Designing a minibinder against a Pseudomonas DUF1652 domain-containing protein

The target is a DUF1652 domain-containing protein from Pseudomonas, or possibly one domain of it: MISLLELRHIIETAFLPTQCVCTIDADNRLMVQLINPVTQVEELTVAGIDPVDLSSSRAIAKFVVEIKEEARLRRDASVRSYRRG

The starting design is a 73-residue minibinder: SNAAVRAFSAVKGLIVTLLMYLEQGDVEGAKEFYRQILKNASPKAVKKLKEMAAKMDDGPDLEKIFSAVEGNN

Predicted structure:
Amino acid sequence: MISLLELRHIIETAFLPTQCVCTIDADNRLMVQLINPVTQVEELTVAGIDPVDLSSSRAIAKFVVEIKEEARLRRDASVRSYRRG
Amino acid sequence: SNAAVRAFSAVKGLIVTLLMYLEQGDVEGAKEFYRQILKNASPKAVKKLKEMAAKMDDGPDLEKIFSAVEGNN
């Protein structure tokens, strides 16, 4: 198993160009916070991530794609509210 | 800090990025990203990338990209 510090770095790099902060809690679970590039505040926080579920590069890639898609959907939901009166 | 540790972490991140393209079905994006790696990364970093890929379950998929770009198919 790769170290949690290495896993954190890989996840942060894989989210680029989207800025994210990946932190590790006392139970060795991950929290990923995606940062809105304009406002510099978090736009999505995913917590309670078990690093055992991210034990392969494919699992990490799939996780990152899924989280990027979730963030996109939340942004689109906000835009849809503006678009439709 | 240790430059070797940062180099190792960067190589794993490059692999994850290649896999992100493949996960999205973007084979041409994966090929172009690998071309950028070959252009910009040292031969030592490319060797490490390939060694790391060979140890992975996704190794065959990555090796197809490497071969397609380098003409070893």

The site is mostly helical. The target contributes E6, I10, T13 and A14 from one stretch and S57, R58, I60, A61, K62, V64 and V65 from another, with I2 and S56 in loops. All structures and outcomes here are computed predictions rather than measurements.

Each round mutates the template, meaning the best design so far. Target residues are always marked as such, and all others belong to the binder.

Round 1. M56->E changes a loop residue whose contacts are unknown, since the starting design cannot be placed reliably on the target. With this mutation, the modelled complex seems much more tightly bound. The binder now takes a defined position, with E56 hydrogen bonding to target S57. A carboxylate is a far better acceptor than methionine's sulfur, so it probably anchors the loop. This variant becomes the template.

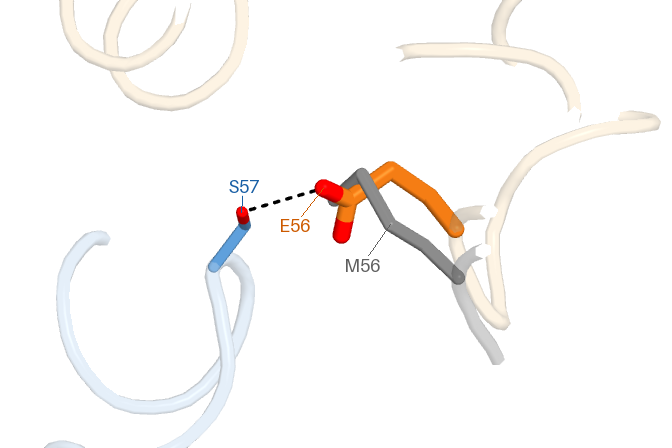
M56->E beside target S57, with the old side chain in gray, the new one in orange and the target in blue. The close-ups each come from a single predicted structure, whose polar contacts are dashed; the text follows the consensus of the predictions, so the two can differ.

Round 2. M20->L replaces a helix 1 residue lying against target A14, A61, V64 and V65. It leaves the binder's predicted hold much looser than the template's. Leucine keeps target A14 and V64 but misses A61 and V65; meanwhile K12 picks up target I2 and S9 loses target H9. The shorter, branched chain apparently cannot span this patch, so M20 stays.

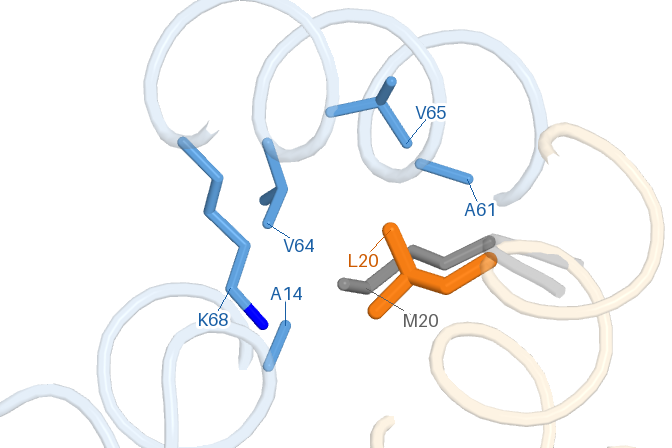
M20->L among target A14, A61, V64, V65 and K68.

Round 3. E56->Y puts an aromatic ring where glutamate hydrogen bonds to target S57. The predicted effect on binding is negative. Tyrosine finds no lasting partner, and F8 and S9 come off target E6 and H9, although D61 gains a salt bridge to target R58. Losing the loop's hydrogen bond is the likely cost, and E56 is kept.

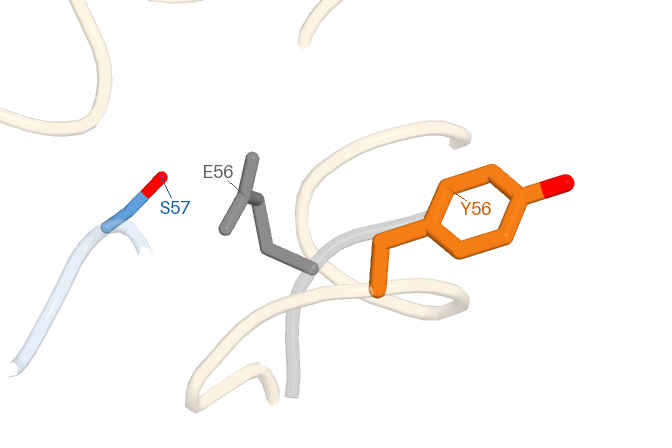
E56->Y next to target S57.

Round 4. G13->L adds a side chain at a helix 1 position with no consistent target contact. With it, the modelled complex seems more tightly bound. Leucine rests on target T13 and A14, while F8 and S9 lose touch with target E6 and H9. It plausibly fills empty space, and it also favors a helix more than glycine does. L13 joins the template.

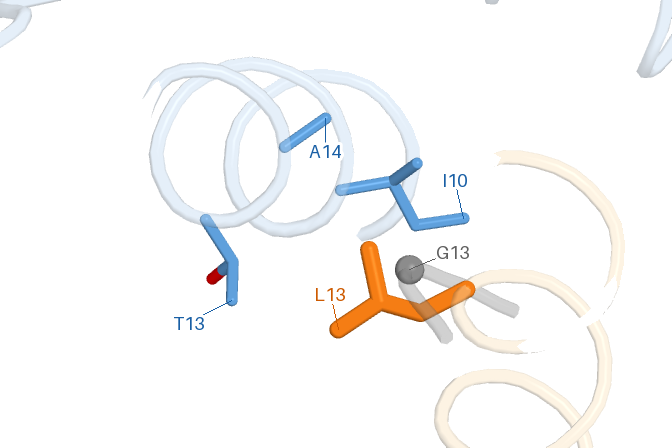
G13->L facing target I10, T13 and A14.

Round 5. S9->A/V16->K/Q24->W runs along helix 1, where S9 grazes target E6 and I10, V16 sits on target S57, I60 and A61, and Q24 meets target V65. The set leaves the predicted hold much looser, and no reliable binding position emerges. Burying a lysine's charge in valine's largely nonpolar spot is a reasonable suspect, but the mutations are not separated. None is kept.

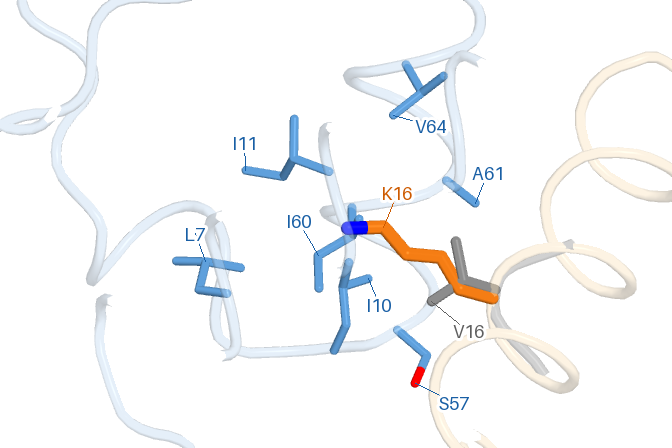
V16->K, laid onto the earlier design's pose, with target L7, I10, I11, S57, I60, A61 and V64.

Round 6. L13->A/L19->F/M20->Q alters the contacts of L13 with target T13 and A14, L19 with target S57, and M20 with target A14, A61, V64 and V65. The computed effect on binding is roughly neutral. A13 retains only target T13, while F19 extends to target R58. Q20 still covers target A61, V64 and V65, and hydrogen bonds to target K68 and the target A14 backbone. Nearby, D61 pairs with target R58 as D58 stops packing against it. Gains and losses may cancel, and the template is unchanged.

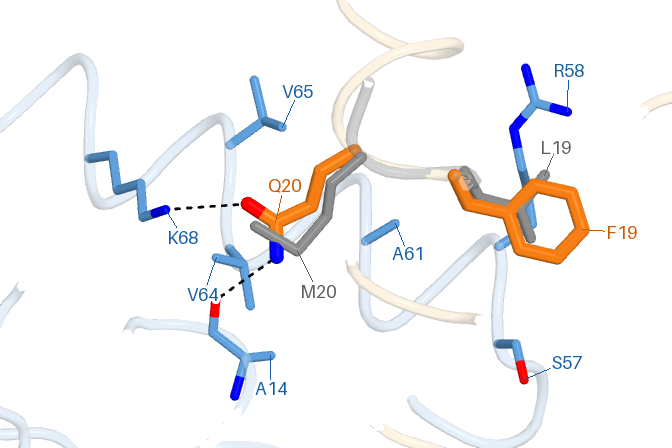
M20->Q and L19->F with target A14, S57, R58, A61, V64, V65 and K68.

Round 7. V16->L lengthens the residue seated on target S57, I60 and A61. With leucine there, the modelled complex seems much more loosely bound. The same target residues are touched, so the contacts do not explain the drop. Shape might, since valine branches right beside the backbone and leucine one carbon farther out. The mutation is dropped.

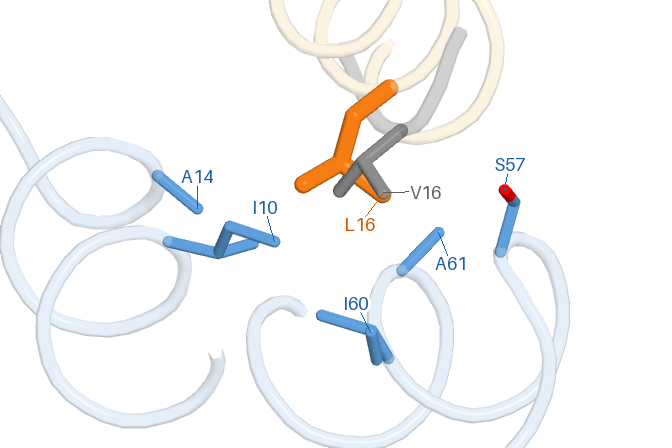
V16->L against target I10, A14, S57, I60 and A61.

Round 8. E23->Y replaces a helix 1 glutamate that forms a salt bridge with target R58, lies along target K62 and V65, and sits near the like charge of target E66. It leaves the predicted hold about as it was. Tyrosine preserves the packing and hydrogen bonds to target E66, and F8 reaches target I2. Relief of the repulsion may offset the lost salt bridge. E23 stays.

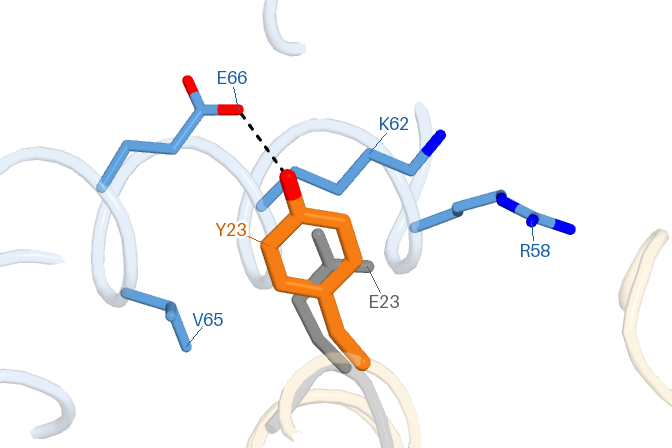
E23->Y with target R58, K62, V65 and E66.

Round 9. K12->M/M20->H/E56->Q involves both helix 1 and the loop. K12 and E56 each hydrogen bond to target S57, K12 also leans on target I10, and M20 covers target A14, A61, V64 and V65. The predicted effect on binding is strongly negative, with no dependable pose. Disturbing both partners of target S57 could be responsible, as could a polar ring on the nonpolar patch. The template stands.

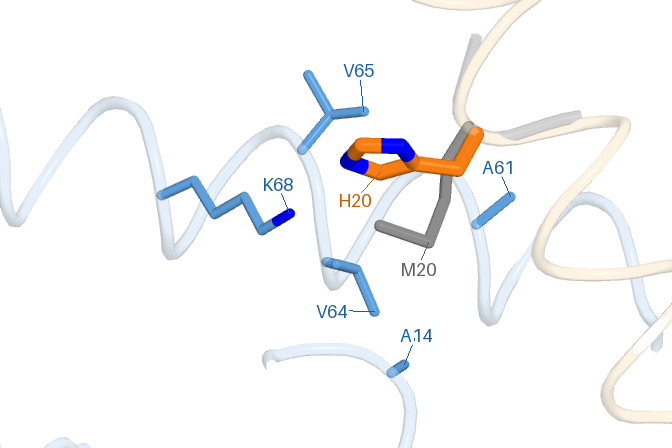
M20->H with target A14, A61, V64, V65 and K68.

Round 10. S9->L enlarges a helix 1 residue that only brushes target E6 and I10. With this mutation, the modelled complex seems more tightly bound. Leucine settles against target I2, E6 and I10, probably because it is long enough to reach the isoleucines and the carbon portion of the glutamate. L9 is carried forward.

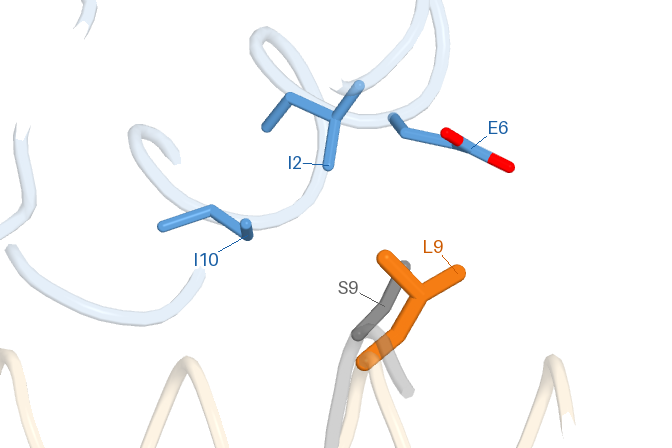
S9->L facing target I2, E6 and I10.

Round 11. In I15->L/E56->Q/D58->K, the original I15 skims target S57 from helix 1, E56 hydrogen bonds to that serine, and loop residue D58 lies against target R58 in a salt bridge. The combination leaves the predicted hold much looser, and the binder's placement becomes uncertain. Removing negative charge and adding a lysine beside target R58 looks unfavorable, though no single mutation can be blamed. All are discarded.

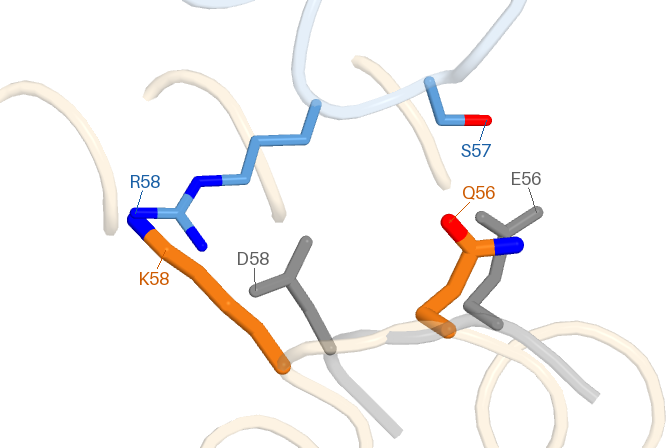
D58->K and E56->Q, laid onto the earlier design's pose, near target S57 and R58.

Round 12. M20->W puts tryptophan where methionine spans target A14, A61, V64 and V65. The computed effect on binding is strongly negative. The ring touches only target V64 and V65, and new packing of K12 on target S57 and L13 on target I10 does not compensate. A rigid indole probably cannot follow the surface down to the small alanines. M20 remains.

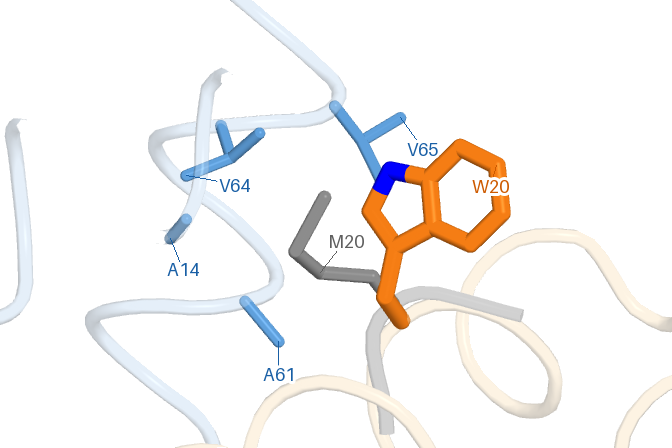
M20->W over target A14, A61, V64 and V65.

Round 13. V16->I/L19->Y/D57->P changes V16, on target S57, I60 and A61; L19, on target S57; and D57, a loop residue without a regular partner. With these mutations, the modelled complex seems more tightly bound. I16 keeps valine's contacts, Y19 adds target R58, and P57 meets target S56. E56 now also packs against target S57 and bonds to its backbone, and L13 reaches target I10. Proline may steady the loop while the ring supports the arginine, but credit belongs to the set, which becomes the template.

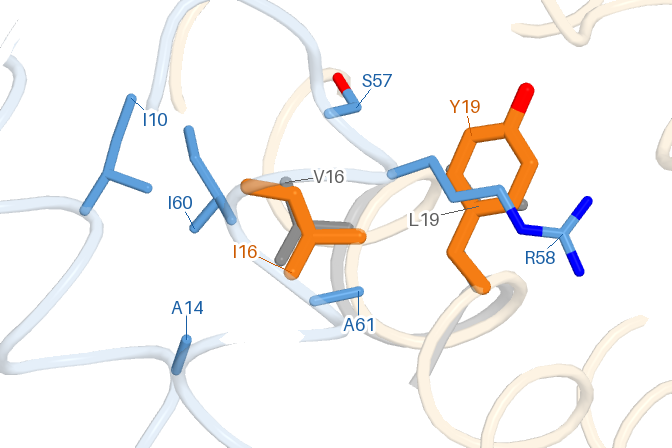
V16->I and L19->Y with target I10, A14, S57, R58, I60 and A61.

Round 14. D61->W replaces a helix 4 aspartate that forms a salt bridge with target R58. It leaves the predicted hold essentially as it was. Tryptophan lies against the same arginine, suggesting that aromatic packing can stand in for this charge pair. The template keeps D61.

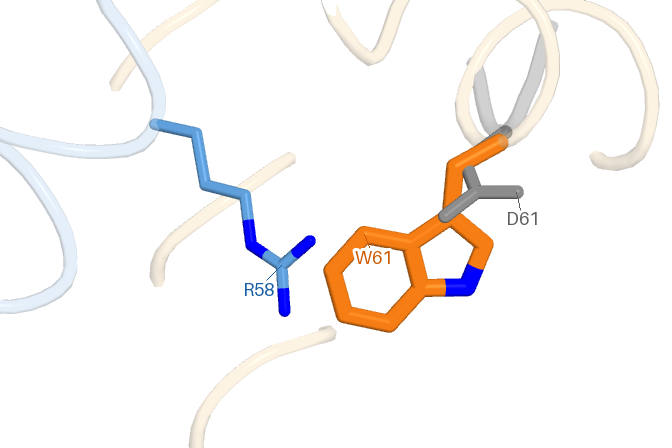
D61->W beside target R58.

Round 15. E56->K reverses the charge of the residue that nestles against target S57 and hydrogen bonds to its side chain and backbone. The predicted effect on binding is strongly negative, and the binder has no trustworthy pose. Lysine cannot accept those hydrogen bonds, and neighboring target R58 probably repels it. E56 stays.

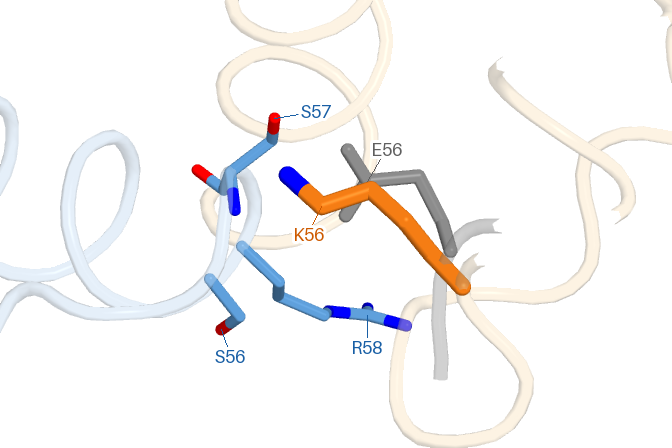
E56->K, laid onto the earlier design's pose, with target S56, S57 and R58.

Round 16. L13->V shortens the side chain covering target I10, T13 and A14. With valine, the modelled complex seems about as tightly bound. It holds on to target I10 and T13 and gives up A14, so this position appears to tolerate a smaller hydrophobic residue. L13 is retained.

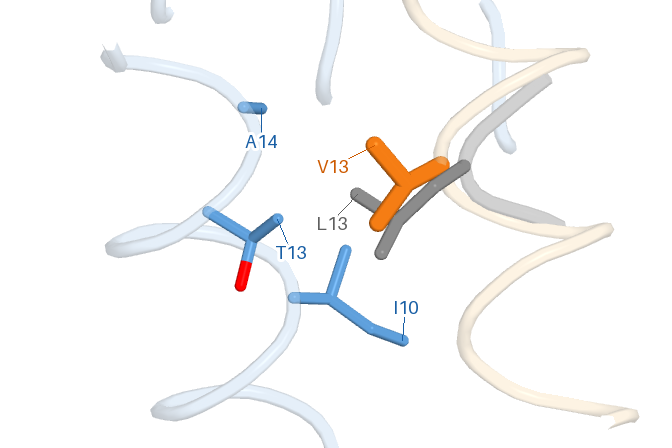
L13->V facing target I10, T13 and A14.

Round 17. E56->Y is tried in the loop that now carries P57, where glutamate bonds to both the backbone and side chain of target S57. It leaves the predicted hold looser than the template's. Tyrosine again makes no persistent contact, and P57 comes away from target S56, which suggests that glutamate helps seat its neighbor too. The template is unchanged.

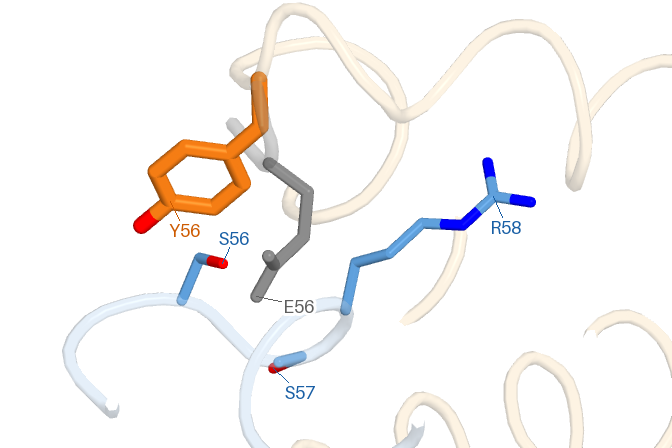
E56->Y with target S56, S57 and R58.

Round 18. E23->R flips the charge of the residue that pairs with target R58 and rests on target K62 and V65. The computed effect on binding is negative. Arginine keeps the packing and pairs with target E66 instead. However, E56 loses its packing and backbone bond at target S57, and P57 leaves target S56. A positive charge near target R58 may shift the binder enough to unsettle the loop. E23 is kept.

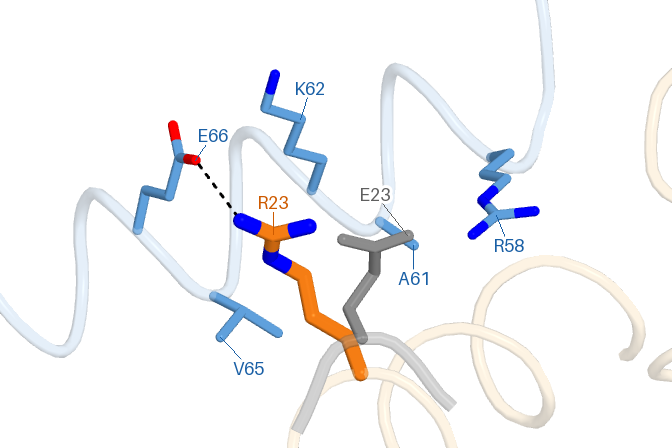
E23->R among target R58, A61, K62, V65 and E66.

Round 19. I16->L swaps isomers at the position touching target S57, I60 and A61. With leucine, the modelled complex seems more loosely bound. As in round 7, the contacts are unchanged and offer no explanation. Because the isomers are the same size, the position of the branch is the likelier cause. I16 stays.

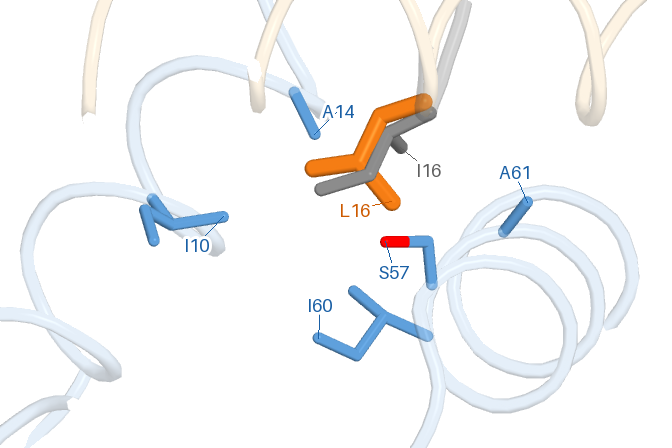
I16->L against target I10, A14, S57, I60 and A61.

The best design overall is the template from round 13, which carries S9->L/G13->L/V16->I/L19->Y/M56->E/D57->P. Its interface is confidently modelled, and it is predicted to bind far better than the start.

Its sequence is: SNAAVRAFLAVKLLIITLYMYLEQGDVEGAKEFYRQILKNASPKAVKKLKEMAAKEPDGPDLEKIFSAVEGNN

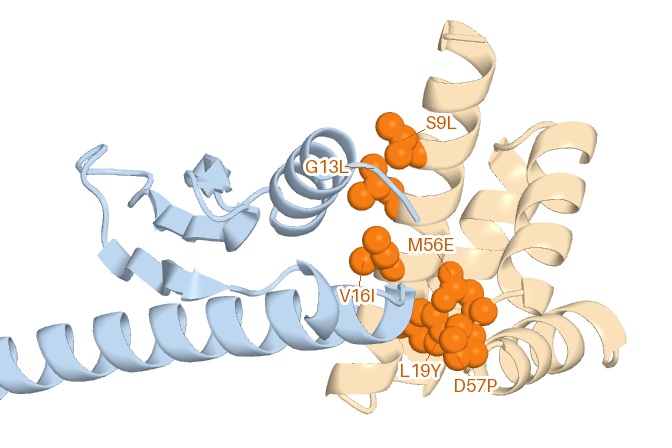
The whole final complex, with the target in pale blue, the binder in pale orange and the side chains that differ from the start as orange spheres.

So what does this target want? The predictions favor a hydrophobic stripe along helix 1. Leucine suits position 9, against target E6 and I10, and leucine or valine suits position 13, against target I10 and T13. Shape seems to matter more in the middle: position 16 favors beta-branched isoleucine or valine on target S57, I60 and A61, and position 20 favors a long, flexible, unbranched chain across target A61, V64 and V65. Methionine fills that role, and glutamine is tolerated in one combination.

The predictions also favor a polar anchor, above all E56 on target S57, with K12 bonding to the same serine. E23, D58 and D61 surround target R58 with negative charge, although an aromatic residue at either 23 or 61 does about as well. Y19 and P57 add contacts with target R58 and S56, but their separate contributions are unknown.

The choices predicted to weaken binding are leucine at 16, leucine or tryptophan at 20, arginine at 23, and methionine, tyrosine or lysine at 56. Lysine at 16 or 58, histidine at 20 and glutamine at 56 also deserve caution, though they appear only alongside other mutations.